The binder covered a loop of a bacterial Big-1 domain-containing protein, along with parts of the neighbouring strands. This surface offered a phenylalanine, glycines with accessible backbone, and a mix of acidic and basic side chains.

Target sequence: MVTVKVVWRDTGKPVKGSRVAIGFDGFTRGVTDSEYTDEDGEAHFDAEPGTGEVYVDGSTKHRGRISGRIVVYI

Starting antibody Fv: VH: EVQLLESGPELVRLGASVKVSCKASGYTYTDDYSYWVKQSHGKSLEWIGYIDTYDDKTSYNQKFKGKATLTVDKSSSTAFMHLNSLTSEDSAVYYCARQLLPPDSGEKRIYWGQGTSVTVSS VL: DIVMTQAAPSVPVTPGESVSISCRSSKSLLNTVGINDLYWFLQRPGQSPQLLIYRGSNRQSGVPDRFSGSGSGTAFTLRISKVEAEDVGVYYCMQARGYPATFGGGTKLDVK

Folding the sequences together gives this model.
Amino acid sequence: MVTVKVVWRDTGKPVKGSRVAIGFDGFTRGVTDSEYTDEDGEAHFDAEPGTGEVYVDGSTKHRGRISGRIVVYI
Amino acid sequence: EVQLLESGPELVRLGASVKVSCKASGYTYTDDYSYWVKQSHGKSLEWIGYIDTYDDKTSYNQKFKGKATLTVDKSSSTAFMHLNSLTSEDSAVYYCARQLLPPDSGEKRIYWGQGTSVTVSS
Amino acid sequence: DIVMTQAAPSVPVTPGESVSISCRSSKSLLNTVGINDLYWFLQRPGQSPQLLIYRGSNRQSGVPDRFSGSGSGTAFTLRISKVEAEDVGVYYCMQARGYPATFGGGTKLDVK
């Protein structure tokens, strides 16, 4: 289970409706299907942890270890 | 230079178990995935599963759940695959593989062992 | 599971000629960021597999530029120009779009 929270950098407020996906580095892992952030700015993925990239609205917003809950800023 | 050395060939009886090892050398820093692959004679390759060596979490191809158990000994840089309740359909060459994952980004590199032949006799 | 099909079990070729190897998937491999989760491997006789092409068209470091990958969605091609005797072996496509990752049945390159 991986949760990505998207917030506005300038206000810290959650961003609803952003399209989020995760691209894991492992050869047997692809890019997740897109999930859209909810009222709390969160997108939830039924995925095992790993290194990779977090994409928000088509832009890379995080690279590194992806596990648990990650906050990304736009 | 990264090298993966698998344990030698195994001739085992129906219903027995076998444990295949895969020792890595040539690198000292690991944040990687340790994979196992099955290749039956004259057939294609099948991913068995992997273990994330950072936290020892495993992920299995559903076909191999209950058949294979993957572990790793980080102190010896050795990955293990245990196969239980062997049948003739388990006779195959088994490859270990490792993907080294730089934290920033990079080309996906995968290194392979030489293969371990497992023959299940009746 | 996503089924990967390599319709040709073998392809004959004369050294110096070019060859194309086809691969099709039962489901689109184009992911949500516009990348095809499609890989090509070579297994030379008596050897372990080696990665040639990752994410549809990217050559792995050390792979000669006579190898090129193309295609998108459900249909993919590996092209080998100016085939050399050392290119003999079985070529596998593999998808990583759906879990578990799966390989095609392989295409043997039969170098005369």

Residues are numbered sequentially along each chain, not by an antibody scheme. All structures and outcomes came from a computational model, with nothing measured in a laboratory.

At the start, both chains surrounded target Phe27 and Thr28, while heavy-chain Gln99 hydrogen-bonded to the loop's backbone. Heavy-chain Asp52 and Asp55 formed salt bridges with target Arg65, as did light-chain Arg97 with target Asp33. Each design was built on and compared with the best so far, called the reference.

## Design 1: CDR-H3

Heavy-chain Ser105→Glu was predicted to be neutral. The serine had only grazed target Arg63, and the glutamate found no steady partner despite its complementary charge. Heavy-chain Leu101 gained packing against target Thr51, but the starting antibody remained the reference.

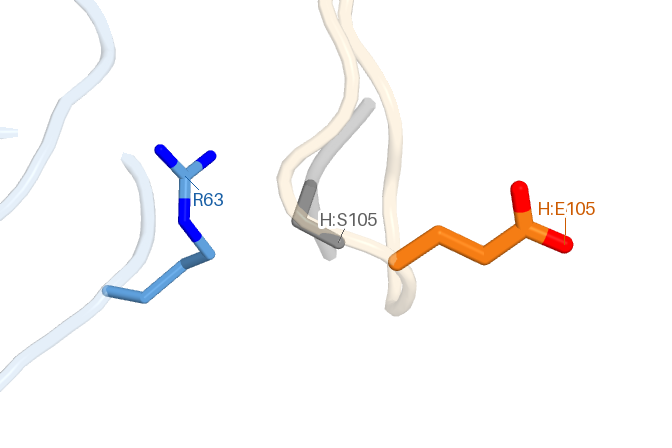
Heavy-chain Ser105→Glu near target Arg63, with the old side chain gray, the new one orange and the target blue. These views use one predicted model apiece and draw its polar contacts as dashes; the discussion ignores those that don't recur across predictions.

## Design 2: CDR-H1 and CDR-L3

With heavy-chain Tyr33→Leu + light-chain Ala96→Ser, the modelled interaction got stronger, and both mutations were kept. The leucine only brushed target Gly26, where the tyrosine had packed. The serine preserved alanine's packing against target Thr28 and backbone hydrogen bond with target Gly30, while heavy-chain Leu101 lost contact with target Asp25. These contacts did not explain the gain.

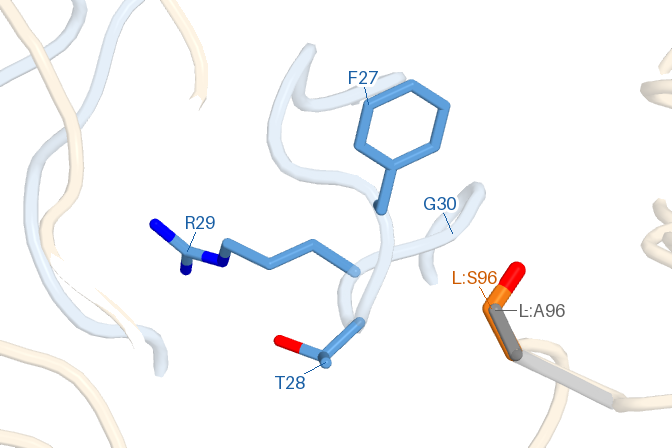
Light-chain Ala96→Ser beside target Phe27, Thr28, Arg29 and Gly30.

## Design 3: CDR-H2 and CDR-L2

Heavy-chain Asp52→Glu + light-chain Arg55→Ser underperformed in silico. The longer acid kept the salt bridge to target Arg65, although heavy-chain Tyr54 no longer lay against that arginine. The light-chain mutation removed a hydrogen bond to the backbone of target Phe24. Either change could have been responsible.

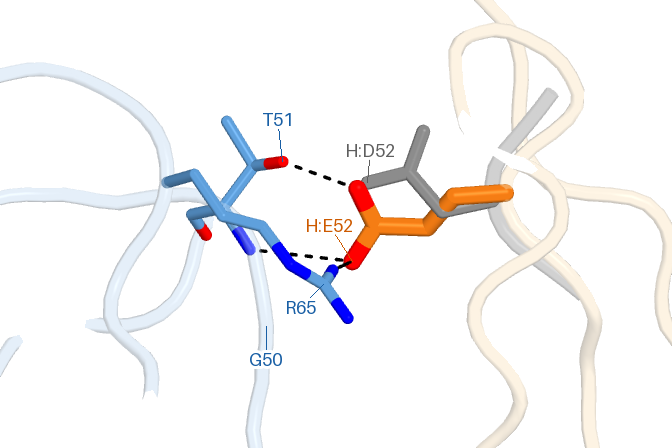
Heavy-chain Asp52→Glu near target Thr51 and Arg65, with the old binder overlaid on the new pose.

## Design 4: CDR-H2 and CDR-H3

Heavy-chain Lys57→Gln + Lys108→Ile made the antibody more likely to bind, by the model, and this became the reference. Gln57, like the lysine before it, only skimmed target Glu48. Ile108 kept the contact with target Phe27 but not target Asp25. Heavy-chain Tyr35 and Trp47 now also packed against that phenylalanine, while light-chain Leu51 withdrew. A nonpolar neighbour may have suited the ring better than lysine, though neither mutation was tested alone.

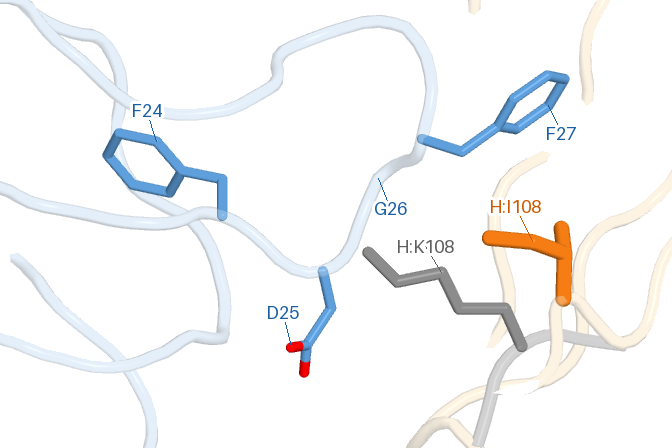
Heavy-chain Lys108→Ile beside target Phe24, Asp25, Gly26 and Phe27.

## Design 5: CDR-H1 and CDR-H3

Heavy-chain Tyr35→Pro + Pro103→Asn was predicted to be strongly deleterious. Tyr35 had packed against target Phe27 and Thr28, and Pro103 against target Asp25; neither replacement held a steady contact. Losing the aromatic wall beside the loop was a plausible cause, and proline, lacking a backbone NH, may also have disturbed the local fold.

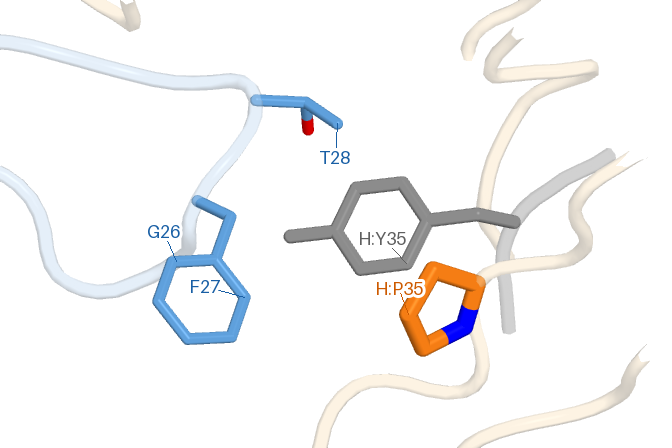
Heavy-chain Tyr35→Pro beside target Gly26, Phe27 and Thr28.

## Design 6: CDR-H3 and CDR-L2

The modelled interaction got weaker with heavy-chain Pro103→Glu + light-chain Asn58→Thr. The glutamate still packed against target Asp25 and added a hydrogen bond to the backbone of target Gly26, but it brought two negative charges together. Repulsion was the likelier explanation, since light-chain position 58 had no steady target contact before or after.

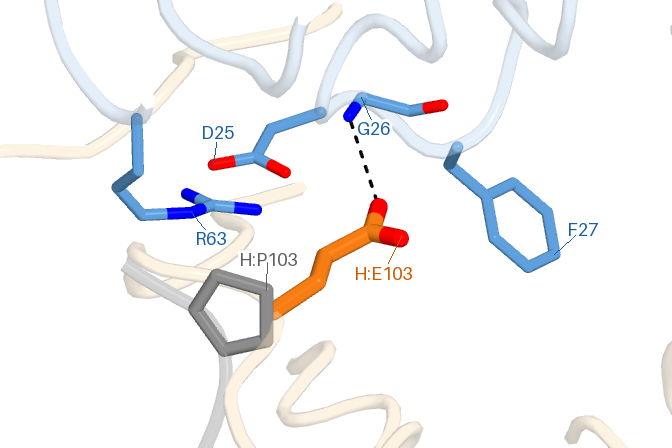
Heavy-chain Pro103→Glu near target Asp25, Gly26 and Arg63.

## Design 7: CDR-H2

Heavy-chain Asp52→Ser left the antibody less likely to bind, by the model. The salt bridge from this position to target Arg65 disappeared, and serine merely grazed target Thr51. Heavy-chain Gln57 replaced Tyr54 in packing against the arginine, but this apparently could not make up for the missing charge.

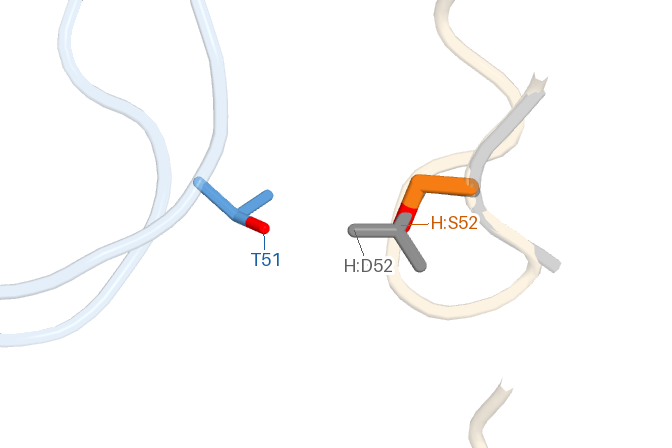
Heavy-chain Asp52→Ser near target Thr51, with the old binder overlaid on the new pose.

## Design 8: CDR-H3

Heavy-chain Gln99→Met underperformed by a wide margin in silico. Glutamine had hydrogen-bonded to the backbone of target Asp25 and Phe27 and packed against the latter; methionine only packed against target Gly26. Heavy-chain Tyr35 and light-chain Phe41 also lost contact with target Phe27. Methionine is similar in size but has no amide, which suggested that polar recognition of the backbone helped seat the loop.

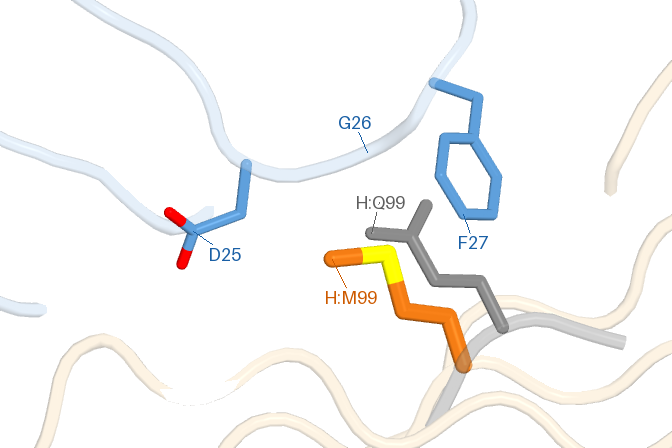
Heavy-chain Gln99→Met beside target Asp25, Gly26 and Phe27.

## Design 9: CDR-L1

Light-chain Asn31→Asp + Val33→Thr was predicted to be deleterious. Position 31 still touched target Val31, and position 33 now reached it as well as target Tyr55. However, the backbone of light-chain Thr32 lost its hydrogen bond to target Arg19. The more polar pair may have been costlier to strip of water against this largely nonpolar patch.

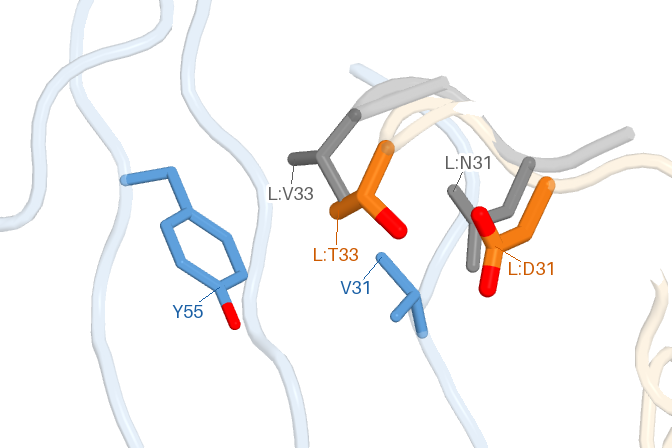
Light-chain Asn31→Asp + Val33→Thr beside target Val31 and Tyr55.

## Design 10: CDR-H2

After heavy-chain Asp52→Tyr, the modelled interaction got much weaker. Tyrosine packed against target Thr51 in place of the salt bridge to target Arg65, and light-chain Thr32 lost its backbone hydrogen bond to target Arg19. The penalty exceeded that of serine, suggesting that bulk added to the cost of removing the charge.

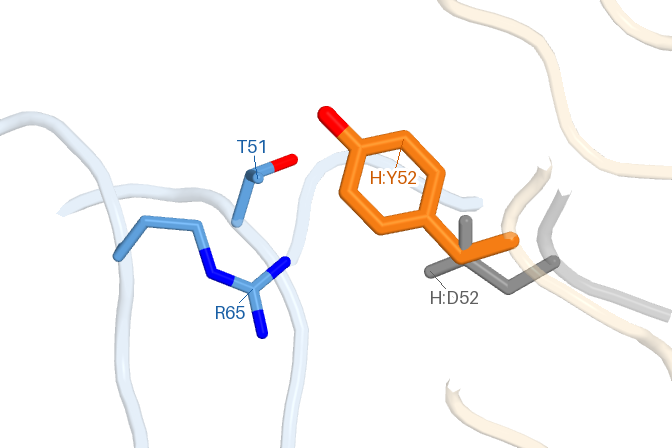
Heavy-chain Asp52→Tyr near target Thr51 and Arg65.

## Design 11: CDR-H1 and CDR-L1

By the model, heavy-chain Tyr35→Ser + light-chain Val33→Trp was far less likely to bind. The serine retained contact with target Phe27 but lost target Thr28. Where valine had touched target Tyr55, tryptophan spread across a patch that also included target Arg19, Ala21 and Ser34. Broader contact was thus no guarantee of improvement. As in design 5, losing the tyrosine was a suspect, though not an isolated one.

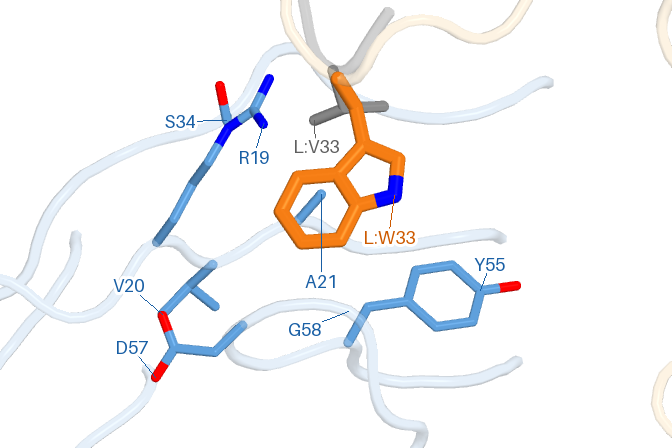
Light-chain Val33→Trp near target Arg19, Ala21, Ser34 and Tyr55, with the old binder overlaid on the new pose.

## Design 12: CDR-H3

Heavy-chain Leu101→Pro + Pro102→Tyr underperformed the reference in silico. Packing against target Asp25 passed from position 101 to the new tyrosine, and heavy-chain Pro103 lost its contact with that aspartate too. Because proline restricts the backbone, moving it by one position may have reshaped CDR-H3.

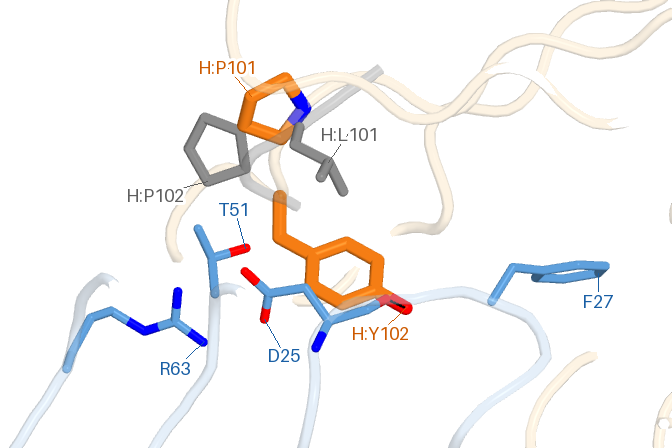
Heavy-chain Leu101→Pro + Pro102→Tyr near target Asp25, Phe27, Thr51 and Arg63.

## Design 13: CDR-H2 and CDR-L3

Heavy-chain Asp52→Gly + light-chain Ala101→Met was predicted to be severely deleterious. The aspartate had paired with target Arg65, and the alanine had sat against target Thr28. The model could not place this antibody reliably, so its new contacts were unknown. Lost charge and crowding by methionine were both possible causes.

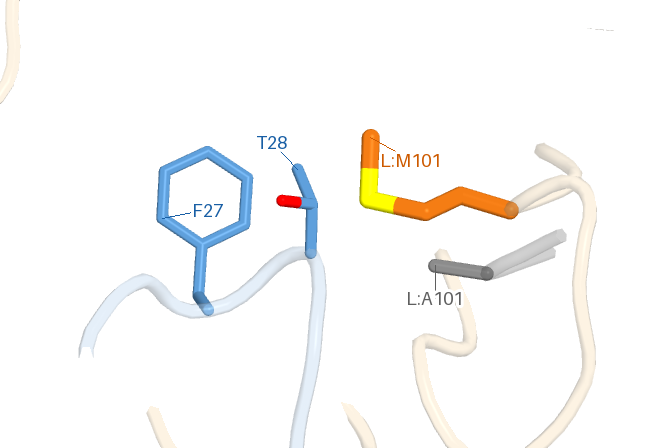
Light-chain Ala101→Met with target Phe27 and Thr28.

## Design 14: CDR-H3 and CDR-L1

Heavy-chain Gly106→Pro + light-chain Thr32→Val outperformed the reference in silico and replaced it. Position 106 made no steady target contact in either form. The threonine's hydrogen bonds to target Arg19 and Ser34 gave way to glancing contacts from valine, so the contacts did not account for the improvement. Proline may have stiffened CDR-H3 in a useful shape, but its effect was not separated from valine's.

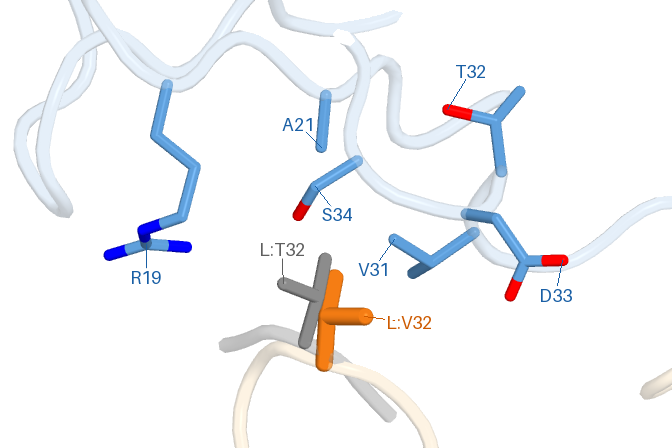
Light-chain Thr32→Val near target Arg19, Ala21 and Ser34.

## Design 15: CDR-H3 and CDR-L3

With heavy-chain Ile110→Met + light-chain Arg97→Pro, the modelled interaction got far weaker. Methionine maintained packing against target Phe27, but proline gave up the salt bridge to target Asp33 and the hydrogen bond to the backbone of target Val31. The antibody shifted, and heavy-chain Asp55 lost its salt bridge to target Arg65. The light-chain arginine had probably helped fix the overall orientation.

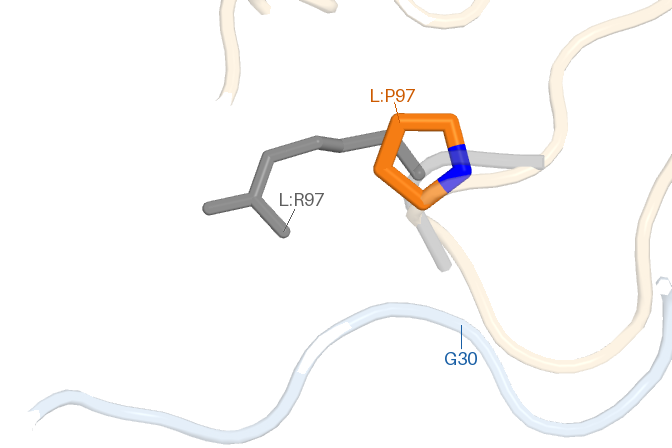
Light-chain Arg97→Pro near target Gly30, with the old binder overlaid on the new pose.

## Design 16: CDR-H3 and CDR-L1

Heavy-chain Pro103→Thr + light-chain Val32→Ile made binding much less likely, by the model. Threonine lost proline's packing against target Asp25, while isoleucine settled against target Arg19 and Ala21, which valine had only brushed. This was another setback involving loss of Pro103, though always alongside a second mutation.

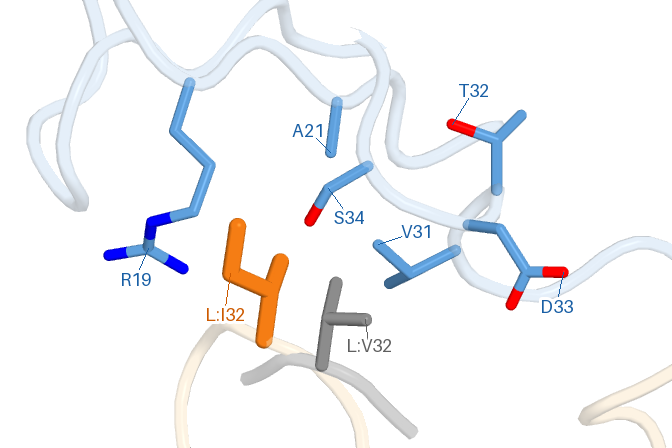
Light-chain Val32→Ile near target Arg19, Ala21 and Ser34.

## Design 17: CDR-H2 and CDR-H3

In silico, heavy-chain Tyr50→Val + Leu101→Val greatly underperformed. Position 50 no longer reached target Arg29, and packing from position 101 against target Asp25 dwindled to a light touch. Heavy-chain Pro103 also came away from that aspartate. The valines were probably too short to fill these sites.

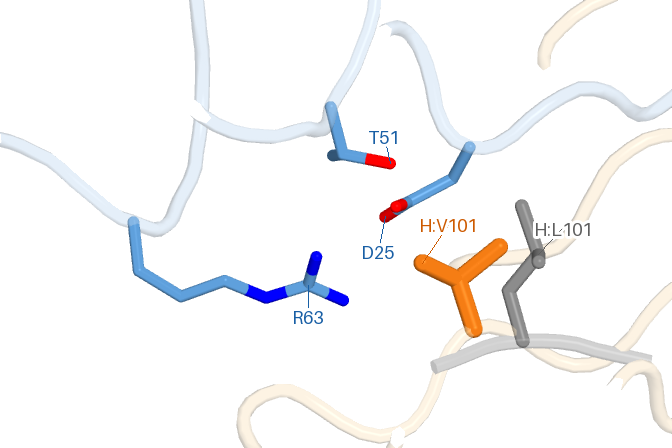
Heavy-chain Leu101→Val near target Asp25, Thr51 and Arg63.

## Design 18: CDR-H1

Heavy-chain Leu33→Tyr was predicted to be beneficial and was kept. Leucine had hardly reached target Gly26, whereas the restored tyrosine packed against target Gly26 and Arg29 and hydrogen-bonded to the arginine. Its long ring and polar hydroxyl probably suited this site. This hinted that light-chain Ser96 had driven the gain in design 2, although other positions had changed since then.

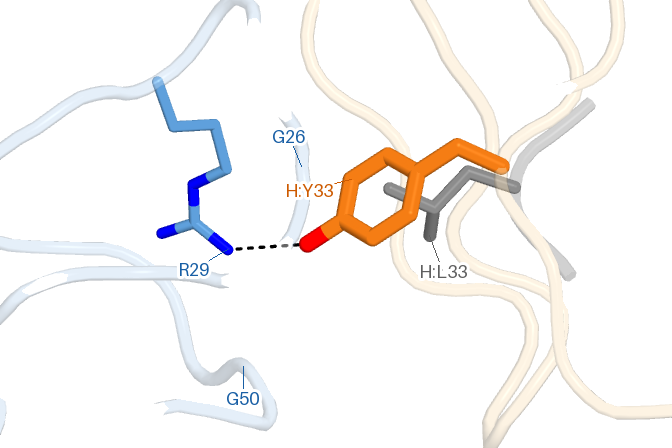
Heavy-chain Leu33→Tyr beside target Gly26, Arg29 and Gly50.

## What the predictions favored

Design 18 was the best overall and far outperformed the starting antibody in silico. It carried heavy-chain Lys57→Gln + Gly106→Pro + Lys108→Ile and light-chain Thr32→Val + Ala96→Ser, and its interface was confidently predicted.

Final antibody Fv: VH: EVQLLESGPELVRLGASVKVSCKASGYTYTDDYSYWVKQSHGKSLEWIGYIDTYDDQTSYNQKFKGKATLTVDKSSSTAFMHLNSLTSEDSAVYYCARQLLPPDSPEIRIYWGQGTSVTVSS VL: DIVMTQAAPSVPVTPGESVSISCRSSKSLLNVVGINDLYWFLQRPGQSPQLLIYRGSNRQSGVPDRFSGSGSGTAFTLRISKVEAEDVGVYYCMQSRGYPATFGGGTKLDVK

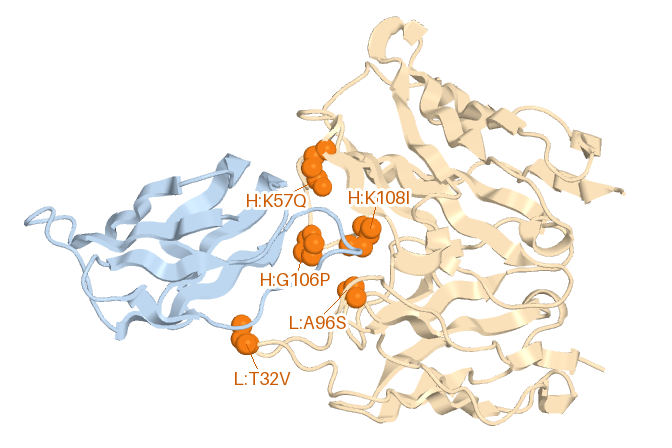
The final complex, with the target pale blue, the binder pale orange and side chains that differ from the start as orange spheres.

The predictions favored an aromatic and aliphatic pocket around target Phe27, built from heavy-chain Tyr35, Trp47, Ile108 and Ile110 and light-chain Tyr39, Phe41 and Met94. Small light-chain residues, Ser96 and Ala101, sat against target Thr28. Among these neighbours, the amide of heavy-chain Gln99 held the loop's backbone and was strongly preferred to methionine.

Around the pocket, the favored arrangement matched charges: heavy-chain Asp52 and Asp55 for target Arg65, and light-chain Arg97 for target Asp33. Heavy-chain Tyr33 and Tyr50 gave target Arg29 both packing and hydrogen bonds, while heavy-chain Leu101 and Pro103 rested against target Asp25.

The clearest changes to avoid, each tested alone, were removing the acid at heavy-chain position 52 and the amide at heavy-chain position 99. Paired mutations also argued against replacing heavy-chain Tyr35, heavy-chain Pro103 or light-chain Arg97, placing an acid beside target Asp25, and enlarging the CDR-L1 valines merely to touch more of the target.